Mutating a minibinder against putative nucleoredoxin-like protein 2

The target was putative nucleoredoxin-like protein 2 from Aspidochirotida.

Target sequence: MKPSLTEIGRTAQIRMNIFEGKTLWRLTEEQESPVDVKETLKDKVVGLYFTAKWSPPCQEFMPLLCEVYQQLIERKLPFEIVHISCDKDQVEMKETLQKFRVCWPYLGFADKHTSDLVEQFNIIAVPKLIILSPDGEVISETGRKEVADRGIVCFKFWQCAAKID

Starting binder sequence: NQEELRKEVKKDIKEFKAFQEELLKGPVTKADADRAVDIAFAIFDKIVKLKNGKDLMDRLYDIHAEFQKRVREQRAQ

The two are predicted to dock like this:
């Protein structure tokens, strides 16, 4: 492994490296379709959303996140979520995606990359929302709280923070 | 000019807070809430151009967060 001075505040190459060789999916009316990872995430603030059906806090947070996401997309703002399921099986994951009519991309169930991401970001509880800059740097590890406290304006905070020199 | 922009942002934030208080005198509609978001976004876009805008960014954040909280409380009733 080759550590660097910017390992935790990485450039766009680190964000691309996070999903390098992986397929992200979108669920539309029960049909999975692959998405182009590079094009889907290019030049966007990205939320890595760790979540599970079995968690009551996730059930409480999901509608709020969906509302904020929808408003950001309607305003054509450069934000994307990548859904990372910590569910027991694929059925529970897809039930959640369908229940909330999720239109954001997700990592395929049982992908071994899920455990790599959980370890990398030290995910010890769900829901967890990690916010990445367009350059792949971690802007926030408390995105859940920022969404809950500030609603849609949280995006402008993240966008402003991404411009910190 | 940075000094002029900073004064403009301070004025905008003050006017935005007054606008929020006027809305809160009655039920805040979805259209009013959406308008408040648009206003907040416009002010944030100005703040991004300031060299030392962090204090104003934090102030606007807090003002809008408090507004959202009061709207949620209104809708829970």
């Amino acid at each position: 492994m080759k550590p660097s001075l910017t390992e935790i505040g990485r450039t766009a190459q680190i964000r691309m490296n996070i999903f390098e060789g992986k397929t992200l999916w979108r669920l539309t009316e029960e049909q999975e379709s692959p998405v182009d990872v590079k094009e889907t995430l290019k030049d966007k603030v990205v939320g890595l959303y760790f979540t599970a059906k079995w968690s009551p806090p996730c059930q409480e947070f999901m509608p709020l996140l969906c509302e904020v996401y929808q408003q950001l997309i309607e305003r054509k703002l450069p934000f994307e979520i990548v859904h990372i399921s910590c569910d027991k099986d694929q059925v529970e994951m897809k039930e959640t995606l369908q229940k909330f009519r999720v239109c954001w991309p997700y990592l395929g169930f049982a992908d071994k990359h899920t455990s790599d991401l959980v370890e990398q970001f030290n995910i010890i509880a769900v829901p967890k929302l990690i916010i990445l800059s367009p350059d792949g740097e971690v802007i926030s590890e408390t995105g859940r709280k920022e969404v809950a406290d500030r609603g849609i304006v949280c995006f402008k905070f993240w966008q402003c923070a991404a411009k910190i020199d | 000019n940075q000094e002029e922009l900073r004064k403009e942002v301070k004025k905008d934030i003050k006017e935005f807070k007054a606008f929020q208080e006027e809305l809160l005198k009655g039920p805040v509609t979805k259209a009013d809430a959406d308008r408040a978001v648009d206003i907040a976004f416009a002010i944030f876009d100005k703040i991004v151009k300031l060299k030392n805008g962090k204090d104003l960014m934090d102030r606007l954040y807090d003002i809008h967060a408090e507004f959202q909280k009061r709207v949620r409380e209104q809708r829970a009733q």

All structures and outcomes here are computed predictions, untested by experiment.

The first candidate changed Val48 to Ile in the binder's second helix, and it outperformed the starting design in silico. Valine had rested against the target's Cys160 and Lys163. Isoleucine, one carbon larger, kept both and also reached Gln159, so it may have filled the space better. Elsewhere, binder Tyr61 gave up a contact with target Val153 and gained a backbone hydrogen bond to Arg150. This candidate became the running best.

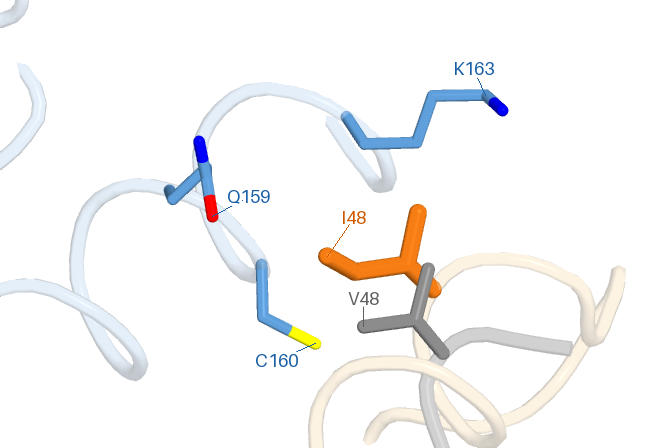
Val48 to Ile, with the old side chain in gray, the new one in orange, and target Gln159, Cys160 and Lys163 in blue. In every panel, a dashed line is a polar contact in that particular model; some don't hold up in repeat predictions, and the text doesn't count them.

Mutating Phe44 to His, also in the second helix, was predicted to impair binding. Phenylalanine had lain across target Val153, Lys156, Phe157 and Cys160, whereas histidine met only Lys156. The binder shifted, gaining a salt bridge from its Lys30 to target Glu74 while its Ile48 and Met57 lost contacts. The smaller, more polar ring probably suited this largely nonpolar patch poorly, and Phe44 was retained.

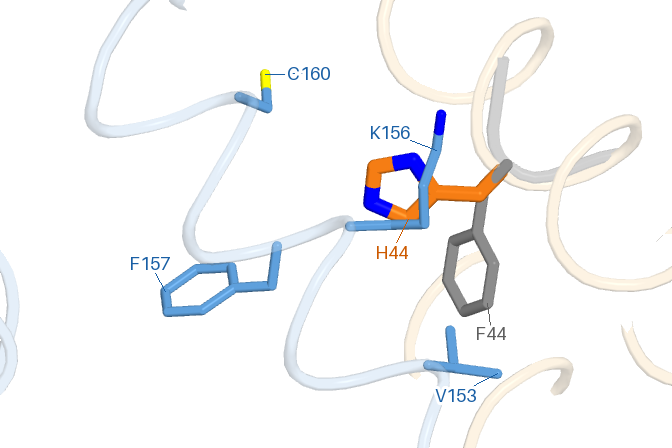
Phe44 to His near target Val153, Lys156, Phe157 and Cys160, with the old binder overlaid on the new pose.

With His64 to Tyr, in the binder's third helix, computed binding went up. Histidine had touched only target Val153, but tyrosine spanned both Val153 and Arg150. Binder Ala40 also came against Val153, and binder Tyr61 against target Glu146. Aromatic rings can lie along an arginine side chain, and the longer reach of this one may explain the gain. The mutation was carried forward alongside Ile48.

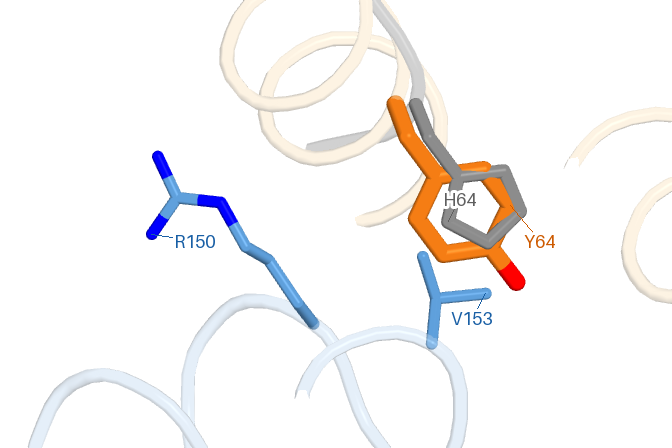
His64 to Tyr beside target Arg150 and Val153.

The next mutation, Gln68 to Tyr, one turn farther along that helix, was predicted to boost binding. Glutamine had only grazed target Asp149, while tyrosine settled against Asp149, Arg150 and Gly151. Glycine has no side chain and leaves the backbone accessible, which plausibly gave a broad ring somewhere to rest. The running best now carried Ile48, Tyr64 and Tyr68.

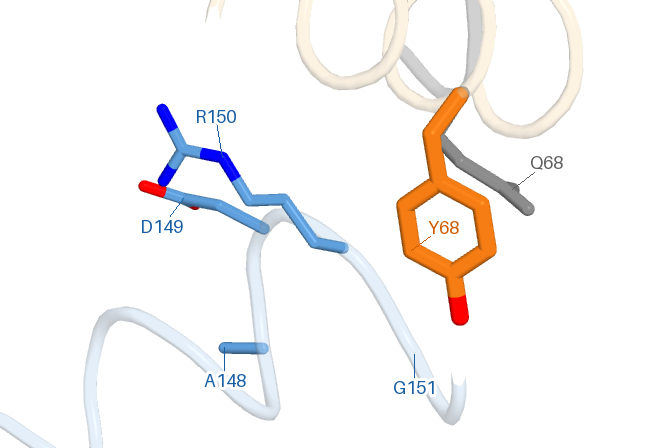
Gln68 to Tyr with target Ala148, Asp149, Arg150 and Gly151.

Changing Tyr61 to Phe in the third helix was predicted to be severely damaging. The ring still met target Glu146, Arg150, Cys154 and Phe157, but with the hydroxyl removed, the backbone hydrogen bond to Arg150 disappeared. Binder Ala40, Phe44 and Ile47 also lost contacts with target Val153, Phe157 and Cys160, respectively. That bond may therefore have helped seat the neighboring helix as well as the ring itself. Tyr61 stayed.

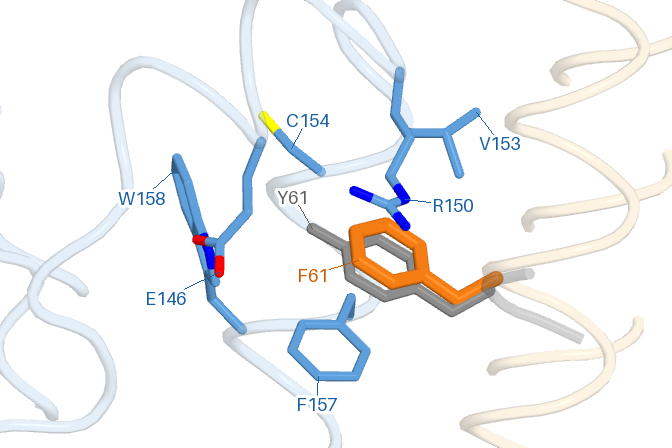
Tyr61 to Phe among target Glu146, Arg150, Val153, Cys154, Phe157 and Trp158.

A candidate carrying Tyr68 to Glu underperformed the running best in silico. Glutamate stayed against target Asp149 but no longer covered Arg150 or Gly151. Although an acid might seem a natural partner for the arginine, no salt bridge appeared. The lost ring surface, perhaps with repulsion from Asp149, was the likely cost, and tyrosine was kept.

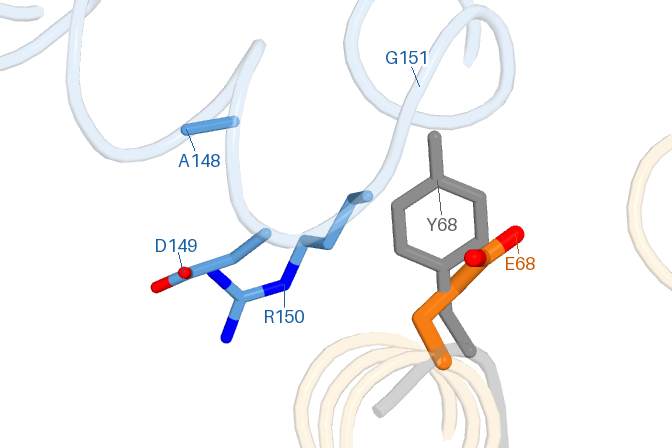
Tyr68 to Glu alongside target Ala148, Asp149, Arg150 and Gly151.

Computed binding fell sharply with Tyr64 to Glu. Glutamate held on to target Val153 but lost Arg150, despite their opposite charges. Binder Tyr61 gained a hydrogen bond to Arg150, yet binder Val37 and Ala40 parted from Val153, and Phe44 from target Phe157. A charged group next to the nonpolar valine was probably a poor substitute for a ring reaching across to the arginine. The mutation was dropped.

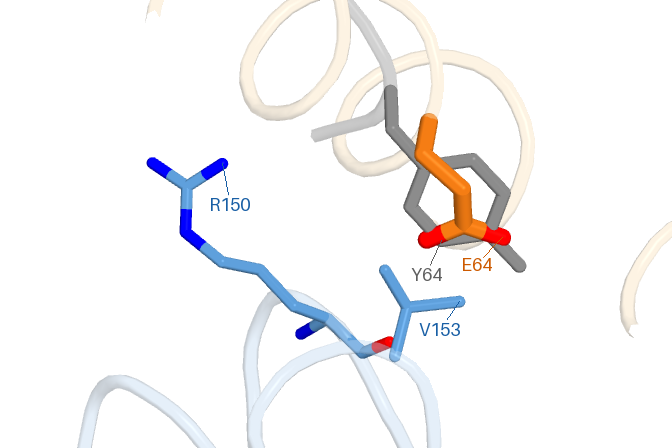
Tyr64 to Glu next to target Arg150 and Val153.

In the second helix, Asp38 to Ser was predicted to be tolerated, leaving binding about the same. Aspartate had formed a salt bridge with target Arg75, which serine scarcely reached. Surface salt bridges often contribute little because water interacts well with the separated charges, and that may have applied here. The running best kept Asp38.

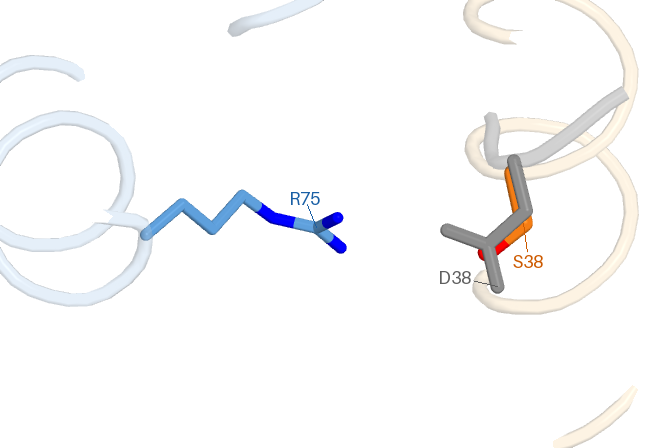
Asp38 to Ser opposite target Arg75.

The mutation Phe44 to Tyr was predicted to diminish binding greatly. In the running best, Phe44 lay against target Lys156, Phe157 and Cys160; tyrosine kept the lysine and cysteine but lost Phe157. The only chemical difference was a hydroxyl, which may have lacked either room or a hydrogen-bonding partner. The group that seemed valuable at binder position 61 thus appeared costly here, and it was not adopted.

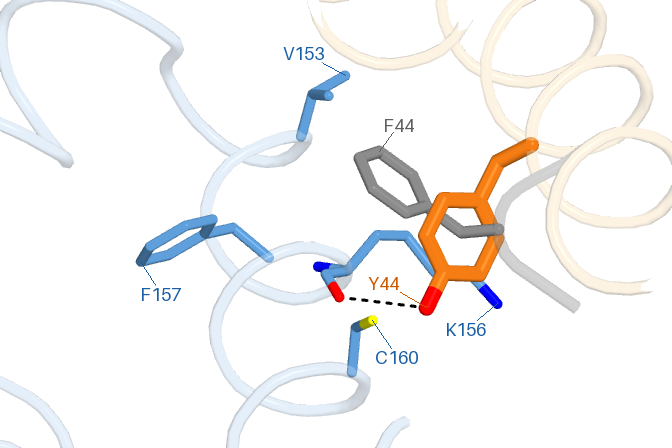
Phe44 to Tyr with target Val153, Lys156, Phe157 and Cys160.

Computed binding was essentially unchanged by Ile47 to Val in the second helix. Isoleucine had leaned on target Cys160, while the shorter valine merely brushed Ile164. Binder Phe44, Ile48 and Met57 also covered Cys160, which may have made this contact dispensable. Ile47 remained in the running best.

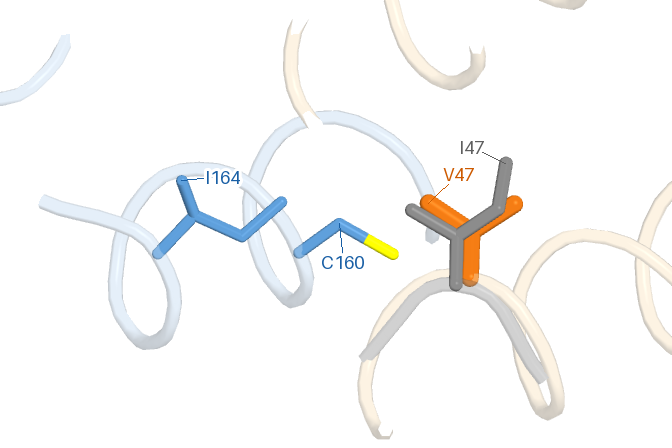
Ile47 to Val near target Cys160 and Ile164.

The candidate with Tyr64 to Leu underperformed by a wide margin in silico. Leucine touched target Val153 but not Arg150. In addition, binder Ala40 lost Val153 and binder Tyr68 lost target Gly151. Histidine, glutamate and leucine had all missed Arg150 and all fared worse than tyrosine, suggesting that reach across both target residues mattered more than hydrophobicity alone. Tyr64 was retained.

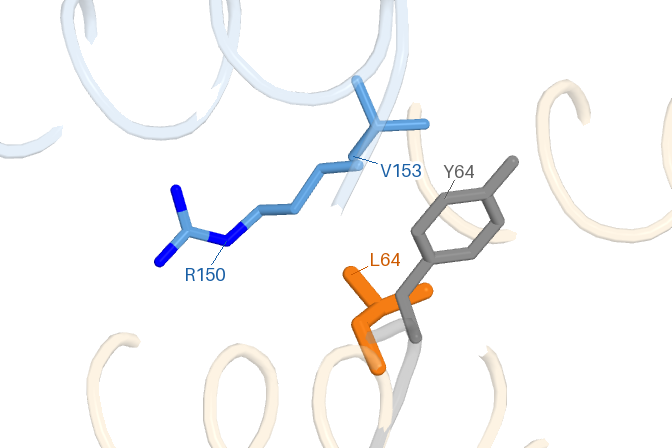
Tyr64 to Leu beside target Arg150 and Val153.

Mutating Phe44 to Leu was predicted to impair binding heavily. Leucine met the same target residues, Lys156, Phe157 and Cys160, so its own contacts did not explain the result. Nearby, binder Phe41 lost target Ile152 and binder Leu60 gained Phe157. Binder Tyr61 traded its contact with target Glu146 and its backbone hydrogen bond for other hydrogen bonds, to Asp149 and Arg150. Taken with histidine and tyrosine, this suggested that position 44 needed a ring both flat and nonpolar. Phenylalanine stayed.

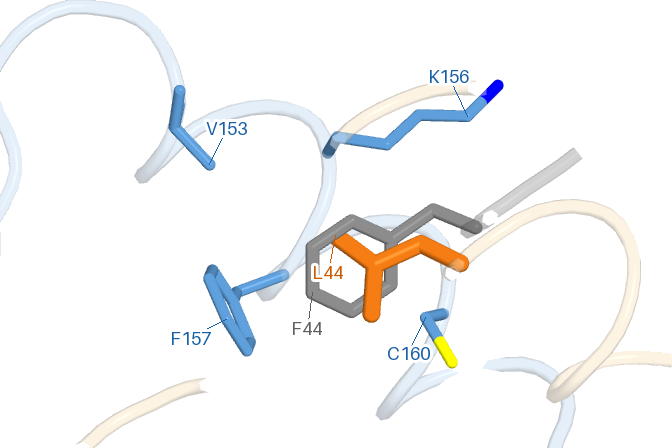
Phe44 to Leu among target Val153, Lys156, Phe157 and Cys160.

A charge reversal in the third helix, Asp62 to Arg, performed on a par with the running best in silico. The salt bridge to target Arg150 vanished, and the new arginine made only glancing contact with it. The flexible side chain may have kept the like charges apart, and the original bridge apparently contributed little. The mutation was not carried forward.

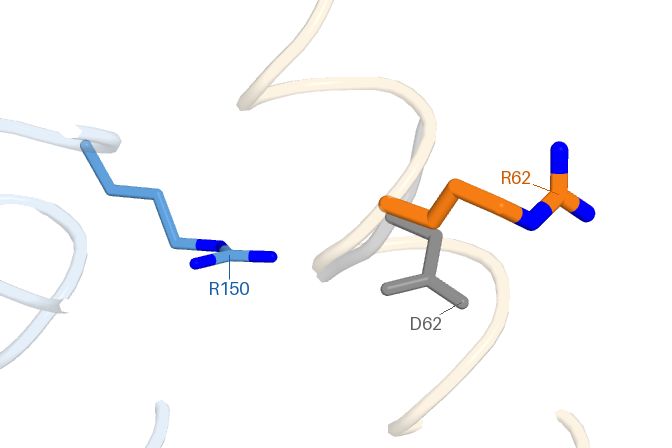
Asp62 to Arg opposite target Arg150.

With Phe41 to Gln, in the second helix, computed binding went down steeply. The ring had nestled against target Leu77, Ile152, Val153 and Lys156, and glutamine retained only Lys156. Binder Tyr61 also lost touch with target Cys154. A polar amide presumably could not replace the ring against this cluster of hydrophobic side chains, so Phe41 was kept.

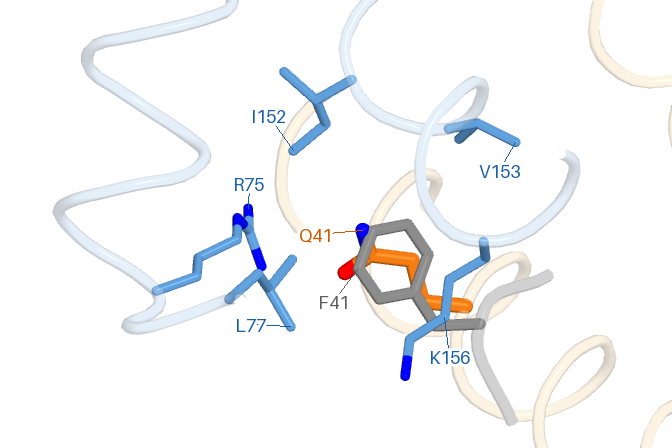
Phe41 to Gln with target Arg75, Leu77, Ile152, Val153 and Lys156.

Changing Lys54 to Glu in the third helix was predicted to diminish binding. Lysine had hardly reached target Ile164, whereas glutamate pressed against it, and binder Tyr61 lost its contact with target Glu146. The contacts gave no clear explanation, though bringing a carboxylate against a nonpolar side chain may have been unfavorable. The running best stood.

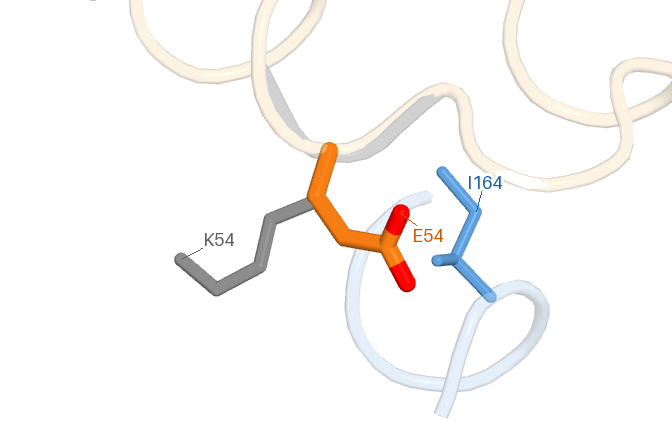
Lys54 to Glu next to target Ile164.

The mutation Phe41 to Ala was predicted to be highly damaging. Like glutamine, alanine kept target Lys156 but lost Leu77, Ile152 and Val153, this time with no contact changes elsewhere. Since a polar and a small nonpolar replacement both did so poorly, the shared cause was probably the loss of the ring's hydrophobic bulk. Alanine was not adopted.

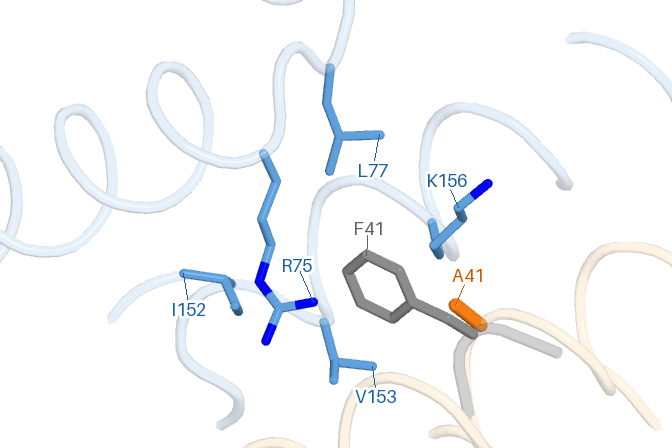
Phe41 to Ala near target Arg75, Leu77, Ile152, Val153 and Lys156.

The best design overall combined Val48 to Ile, His64 to Tyr and Gln68 to Tyr. It far outperformed the starting design in silico, and its interface was predicted with confidence.

Final binder sequence: NQEELRKEVKKDIKEFKAFQEELLKGPVTKADADRAVDIAFAIFDKIIKLKNGKDLMDRLYDIYAEFYKRVREQRAQ

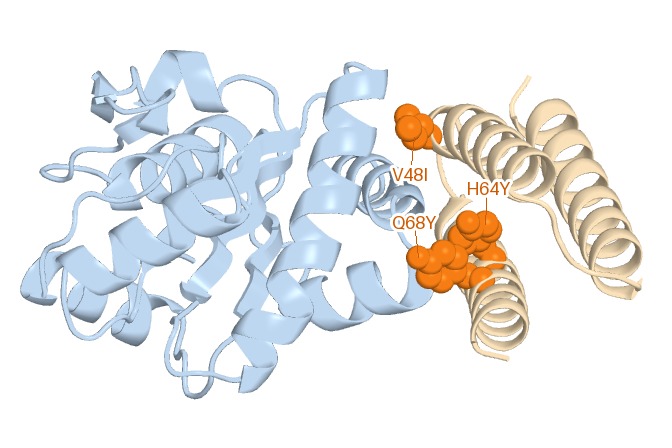
The whole final complex, with the target in pale blue, the binder in pale orange, and binder Ile48, Tyr64 and Tyr68 as orange spheres.

Against this target, the predictions favored an interface carried by aromatic side chains on the binder's second and third helices. On the second, they favored phenylalanine at position 41, against target Leu77, Ile152, Val153 and Lys156, and again at 44, against Lys156, Phe157 and Cys160. Isoleucine was preferred to valine at 48, beside target Cys160 and Lys163. On the third helix, they favored tyrosines around target Arg150: at 61 with its backbone hydrogen bond, at 64 spanning across to Val153, and at 68 extending over Asp149 and Gly151.

The salt bridges from binder Asp38 and Asp62 could each be lost with little predicted effect, and position 47 accepted valine. Other contacting binder residues, including Asp45 and Met57, were never varied, so their importance remained unknown. The predictions argued against glutamate at 54, 64 or 68 and against smaller or more polar side chains at 41 and 44. They also disfavored seemingly conservative swaps: leucine at 44 or 64, tyrosine at 44, and phenylalanine at 61.